User: The target is the RICH domain-containing protein of Streptococcus pneumoniae.

Target sequence: AKLAVVTYMSKILDDIQKHHLQKEKHHQIVALIKELDELKKQALSEIDNVNTKVEIENTVHKIFADMDAVVTKFKKGLTQDTPK

Starting minibinder: SDEEVEFVKTFGNFAISLVLEALPGEEGKKAAAKIEKIVDDVAKEAPKLSEDELAEKANEASEKINKIKNSVIAAAS

Predicted starting complex, target first:
Amino acid sequence: AKLAVVTYMSKILDDIQKHHLQKEKHHQIVALIKELDELKKQALSEIDNVNTKVEIENTVHKIFADMDAVVTKFKKGLTQDTPK
Amino acid sequence: SDEEVEFVKTFGNFAISLVLEALPGEEGKKAAAKIEKIVDDVAKEAPKLSEDELAEKANEASEKINKIKNSVIAAAS
Repeated sequence: AKLAVVTYMSKILDDIQKHHLQKEKHHQIVALIKELDELKKQALSEIDNVNTKVEIENTVHKIFADMDAVVTKFKKGLTQDTPK
Repeated sequence: SDEEVEFVKTFGNFAISLVLEALPGEEGKKAAAKIEKIVDDVAKEAPKLSEDELAEKANEASEKINKIKNSVIAAAS
């Protein structure tokens, strides 16, 4: 489960590296990476706190949905969200 | 100009965290050290570079960091 989260984040980082070349929006990209790092820390902690196969699967589904939402927000050009 | 250095540092630090989570042992630590050196080299050279030169170096650094990251993820898979 943790490796799946790491692999997904790695793919997002691939896209960020490409977009760095095409767009001059460094502060937005930095904000995205910081948000992903916080989401990664939270996600790994949540995985550590569940013990059943069903809980783990539900947790991973939630984490992937959260990652998709963060990426989608930045692709739409939104520069800021409410702090957690 | 500070934005390019901040980008490289932020990108590199996140890549290090992924590397160490994927391979917590000595192999992961060696890869993290390589990434850290790339980040440090950019930070040291930045004051000497024009904005165009710094942008090119930052792009090269992020590409090198990303290649190291992907090598580790592949090894862990």

Expert: All structures and binding outcomes here are predictions, with no measurements behind them.

User: What happens if the first step swaps the binder's Phe14 to Asn, Lys69 to Pro and Ala76 to Val?

Expert: Predicted binding is about the same, so the starting design remains the current lead. Asn14 keeps only Ile33 from a broad target patch, and Pro69 loses the salt bridge to target Asp14. Val76 gains contact with target Leu3, but the contacts hardly explain why such losses are tolerated.

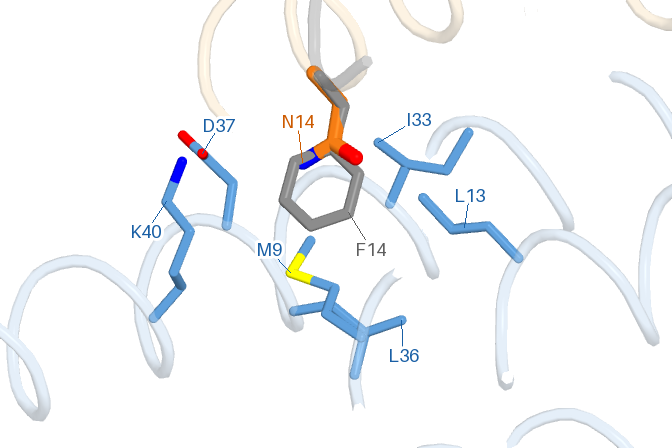
Phe14 to Asn near target Met9, Leu13, Ile33 and Leu36, with the old side chain gray, the new one orange and target residues blue. Dashes in these pictures mark polar contacts in a single prediction; the text goes by what most predictions agree on, which may be fewer bonds.

User: How about Ala22 to Tyr and Asn70 to Pro?

Expert: Predicted affinity hardly moves, and neither swap is kept. Tyr22 reaches target Leu3, while Pro70 gives up hydrogen bonds to target Ser10 and Asp14. Gain and loss may cancel.

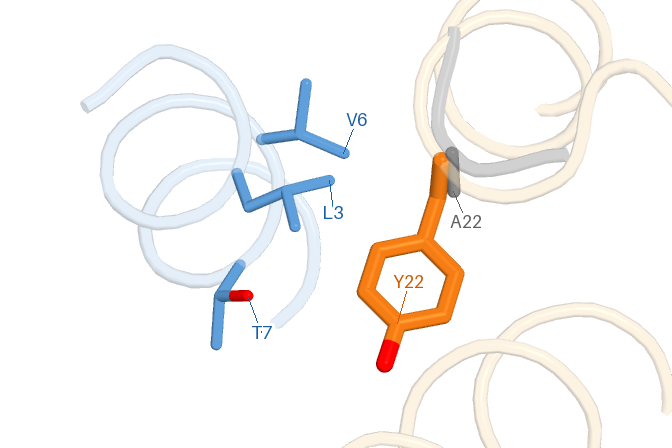
Ala22 to Tyr beside target Leu3, Val6 and Thr7.

User: And Glu3 to Arg, Glu6 to Arg and Phe7 to Asp?

Expert: The computed effect is neutral, leaving the lead unchanged. Position 6 loses its salt bridge to target Lys34. Asp7 trades contacts with target His20, Ile29 and Ile33 for a hydrogen bond to His26, so this spot may accept a polar side chain.

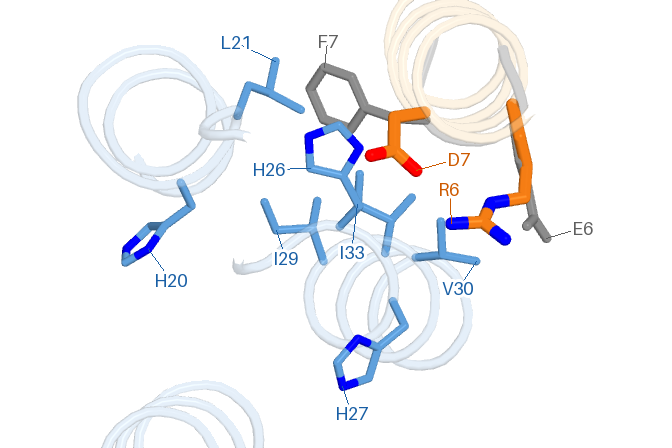
Phe7 to Asp and Glu6 to Arg near target His26, Ile29, Val30 and Ile33.

User: What about Phe7 to Glu, Phe14 to Tyr and Leu18 to Phe?

Expert: Predicted binding is weaker, so they are dropped. Tyr14 keeps the same neighbors, Glu7 lies against target Ile29 and Val30, and Phe18 extends to target Leu13 and Lys40. Added bulk or polarity among greasy residues could be the cost.

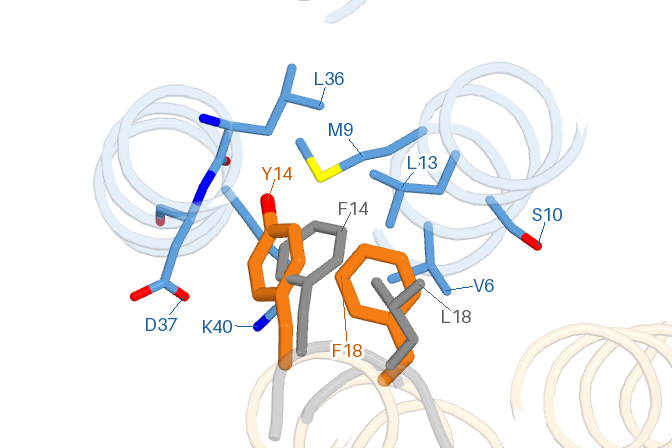
Phe14 to Tyr and Leu18 to Phe near target Val6, Met9, Leu13 and Lys40.

User: What do Lys69 to Thr and Ile73 to Thr do?

Expert: They are expected to enhance affinity, and this becomes the current lead. Thr69 gives up lysine's bonds to target Ser10 and Asp14, and Thr73, like isoleucine, only grazes the target. Elsewhere, the binder's Asp52 and Ala55 engage target Lys23. Smaller side chains may let the helix settle differently, though neither swap can be credited alone.

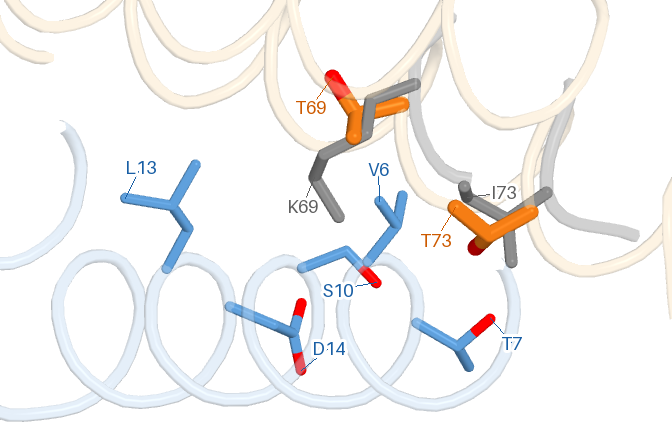
Lys69 to Thr and Ile73 to Thr facing target Thr7, Ser10 and Asp14.

User: From there, Thr10 to Ser, Phe14 to Leu and Ala55 to Met?

Expert: This design is predicted to bind worse and is set aside. Ser10 loses target Val30, and Leu14 no longer reaches target Leu36. Met55 adds contact with target His20 and His26, apparently too little to offset the thinner hydrophobic packing.

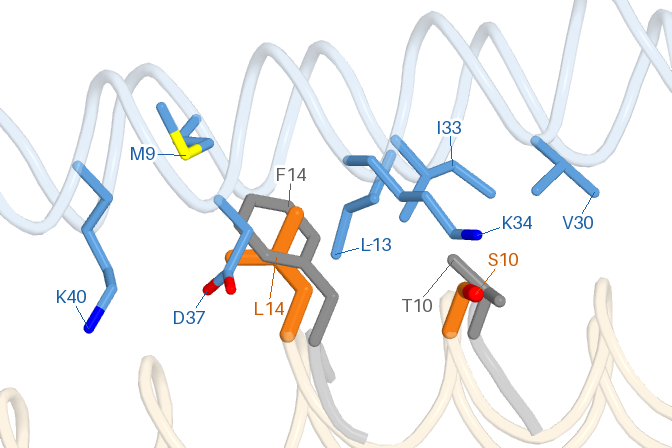
Phe14 to Leu and Thr10 to Ser near target Leu13, Val30 and Ile33.

User: Suppose the step is Leu18 to Tyr and Ser77 to Glu?

Expert: Predicted affinity is lower, so the lead stands. Tyr18 touches target Thr7 in place of Met9, suggesting that the ring fits poorly where leucine sits. Glu77, at the binder's tip, finds no lasting partner.

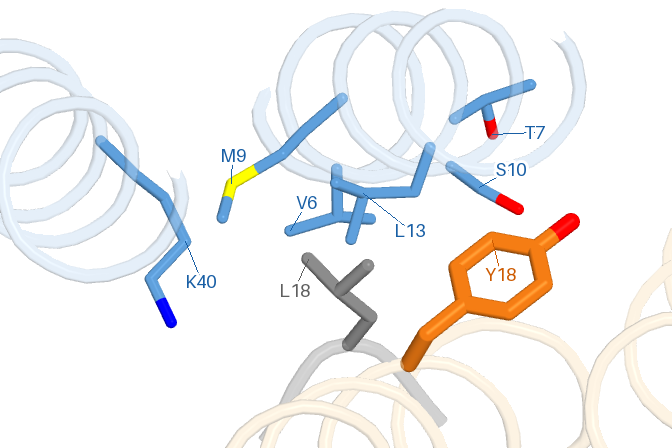
Leu18 to Tyr beside target Val6, Thr7, Met9 and Ser10.

User: And Phe7 to Ala, Leu18 to Phe and Glu21 to Ala?

Expert: Predicted binding is far weaker, and the swaps are discarded. The complex is too uncertain to read new contacts from. In the lead, these positions cover target Ile29, Val30, Val6, Met9 and Leu44, so the step may disturb both ends of the first helix's footprint.

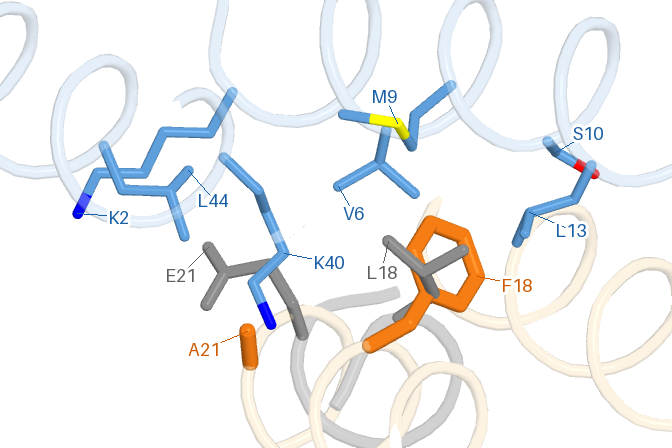
Leu18 to Phe and Glu21 to Ala near target Val6, Met9 and Leu44.

User: How do Glu4 to Thr, Glu63 to Arg and Asn70 to Asp fare?

Expert: Expected affinity is essentially unchanged, and nothing carries forward. Thr4 touches target His26 without glutamate's hydrogen bond, and Arg63 still meets target Gln17. Asp70 puts a like charge near target Asp14, with no evident net penalty.

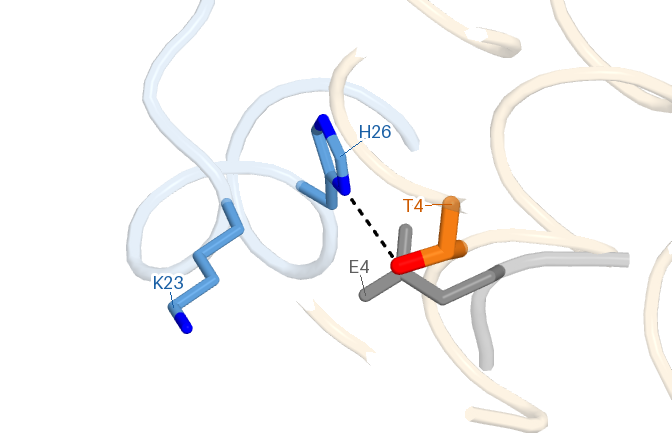
Glu4 to Thr near target Lys23 and His26.

User: What follows from Asp52 to Ser, Glu63 to Leu and Ser77 to Gly?

Expert: The combination is computed to be unfavorable and is not kept. Leu63 still rests on target Gln17, and position 77 has little contact to lose. Ser52 forfeits the salt bridge to target Lys23, a plausible cause.

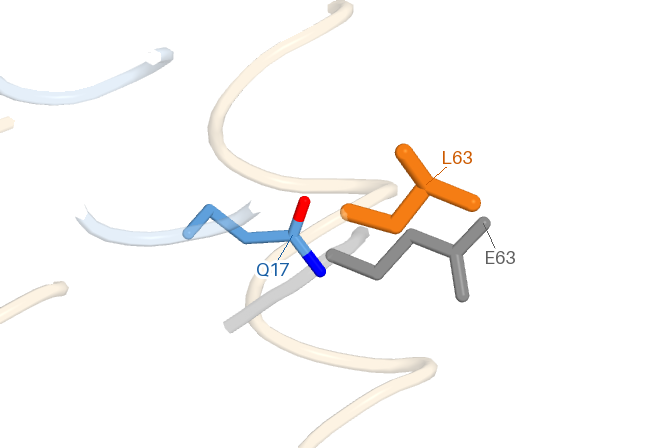
Glu63 to Leu beside target Gln17.

User: What about Asn59 to Glu and Asn66 to Leu?

Expert: They are expected to reduce affinity, so both asparagines stay. Glu59 loses the hydrogen bond to target His26. Leu66 lies against target Leu13, Asp14 and Gln17 but cannot replace asparagine's hydrogen bonds to Asp14. This polar face seems to need polar partners.

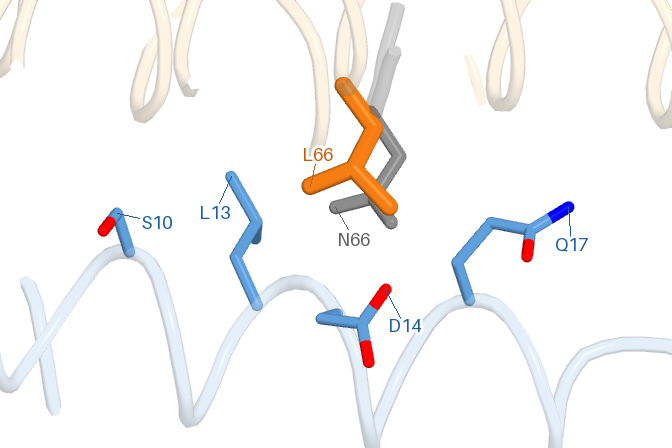
Asn66 to Leu near target Leu13, Asp14 and Gln17.

User: And Phe14 to Val, Glu63 to Phe and Asn70 to Tyr?

Expert: Predicted affinity is much lower, and the lead holds. Val14 reaches only target Ile33 and Asp37, Phe63 stays on target Gln17, and Tyr70 loses the bond to target Asp14. Since Asn14 is tolerated in the first step, shrinking position 14 may not be the whole explanation.

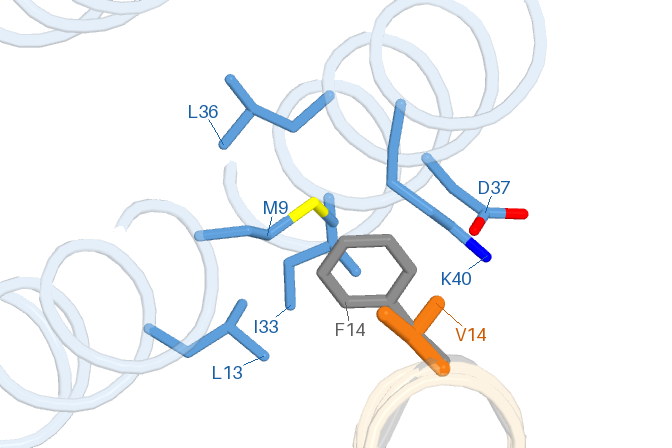
Phe14 to Val near target Met9, Leu13, Ile33 and Asp37.

User: What of Glu3 to Asp, Leu18 to His and Ala58 to Ser?

Expert: The result is predicted to bind far worse and is dropped. Asp3 loses a hydrogen bond to the backbone of target His27, and Ser58 has no steady partner. His18 loses target Met9, probably a poor trade of a greasy side chain for a polar ring.

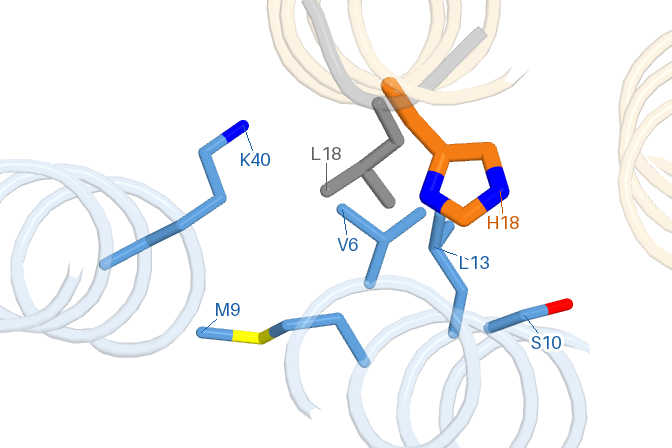
Leu18 to His beside target Val6, Met9 and Ser10.

User: How about Asp2 to Pro, Glu3 to Ser and Ser62 to Ala?

Expert: Predicted binding is stronger, making this the current lead. Ala62 nestles against target Leu21, which serine only brushes, and the binder's Asn66 gains a hydrogen bond to target Gln17. Pro2 and Ser3 stay off the target, so the His27 bond appears dispensable. Proline may also suit the start of the helix, but the swaps' shares are unresolved.

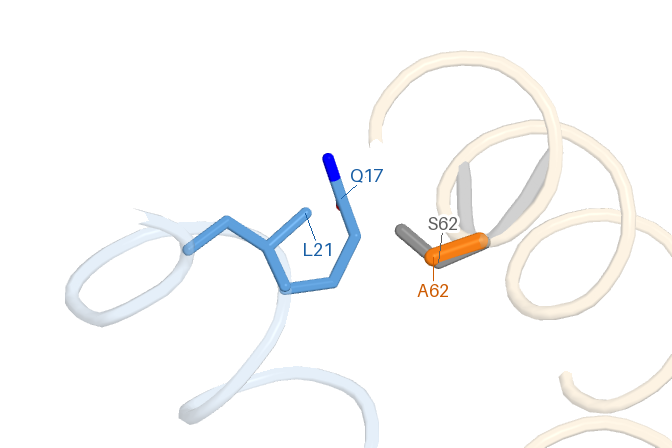
Ser62 to Ala near target Gln17 and Leu21.

User: On that design, Glu4 to Gln, Glu6 to Arg and Glu21 to His?

Expert: This step is computed to be unfavorable, so the glutamates remain. Gln4 still bonds to target His26, but Arg6 loses the salt bridge to target Lys34, and His21 loses target Val6. Arg6 also appears in a neutral step, so it may not be responsible alone.

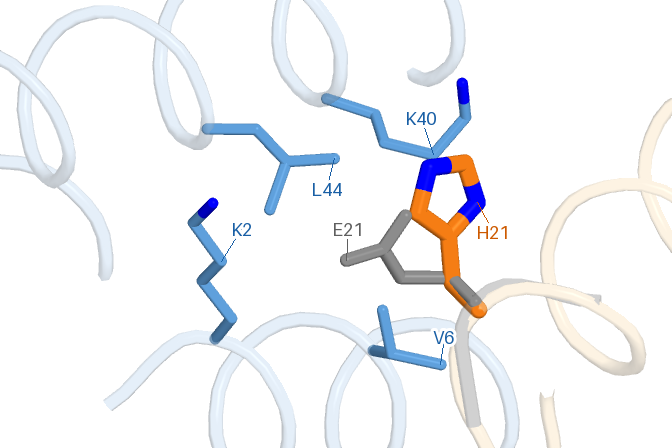
Glu21 to His near target Val6, Lys40 and Leu44.

User: And Phe14 to Trp, Glu51 to Gln and Thr73 to Val?

Expert: Predicted affinity falls sharply, and none is kept. Trp14 touches the same target residues as phenylalanine but may crowd them, while position 51 stays clear of the target. In the current lead, Thr73 hydrogen-bonds to target Ser10, which valine cannot do.

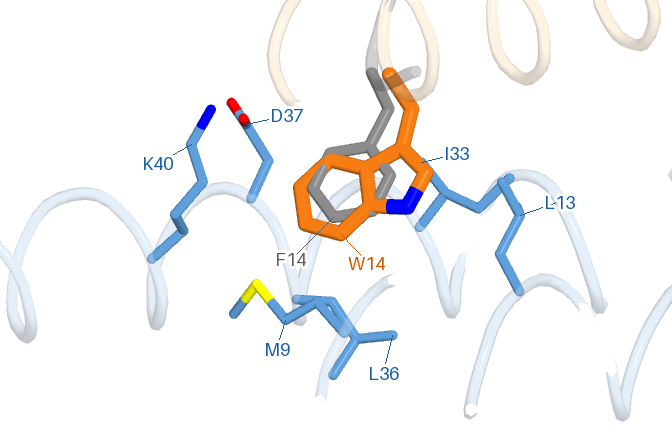
Phe14 to Trp among target Met9, Leu13, Ile33 and Leu36.

User: What about Leu18 to Ile and Ala76 to Ser?

Expert: The pair is predicted to bind worse and is left out. Ile18 still meets target Val6, Met9 and Ser10, and Ser76 still meets target Leu3, so contacts do not explain the drop. Both new residues generally favor helices less, which might matter.

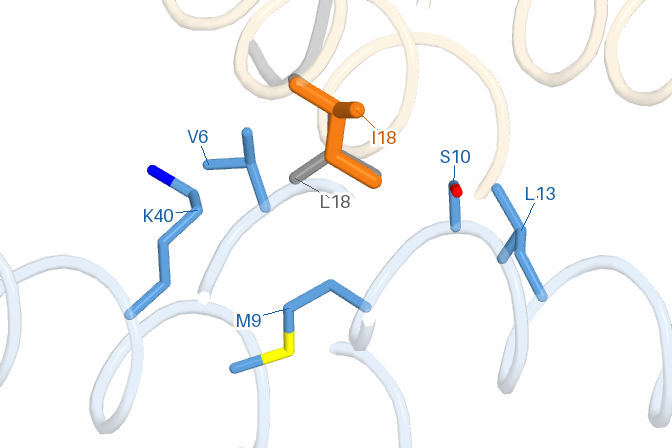
Leu18 to Ile beside target Val6, Met9 and Ser10.

User: Which design comes out best overall?

Expert: The one carrying Asp2 to Pro, Glu3 to Ser, Ser62 to Ala, Lys69 to Thr and Ile73 to Thr. It is predicted to bind far better than the start, with a confidently modelled interface.

Final sequence: SPSEVEFVKTFGNFAISLVLEALPGEEGKKAAAKIEKIVDDVAKEAPKLSEDELAEKANEAAEKINKITNSVTAAAS

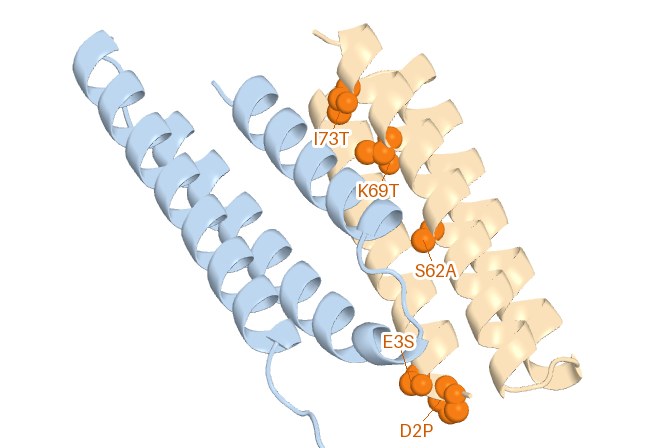
The final complex, with the target pale blue, the binder pale orange and side chains that differ from the start as orange spheres.

User: What does this target want from a binder?

Expert: The predictions favor a hydrophobic stripe on the binder's first helix. Phe14 spans target Met9, Leu13, Ile33 and Leu36, and Leu18 covers target Val6 and Met9. Phe7, Thr10 and Phe11 extend the packing, while Glu4 and Glu6 pair with target His26 and Lys34.

On the third helix, they favor polar partners: Asp52 for target Lys23, Asn59 for His26, Asn66 and Asn70 for Asp14, and Thr73 for Ser10. Small side chains suit positions 62 and 69, with Ala62 against target Leu21.

They argue against replacing Leu18, putting a larger ring at position 14, or trading the third helix's hydrogen-bonding residues for greasy ones. Since every step combines swaps, these preferences for individual positions remain inferences.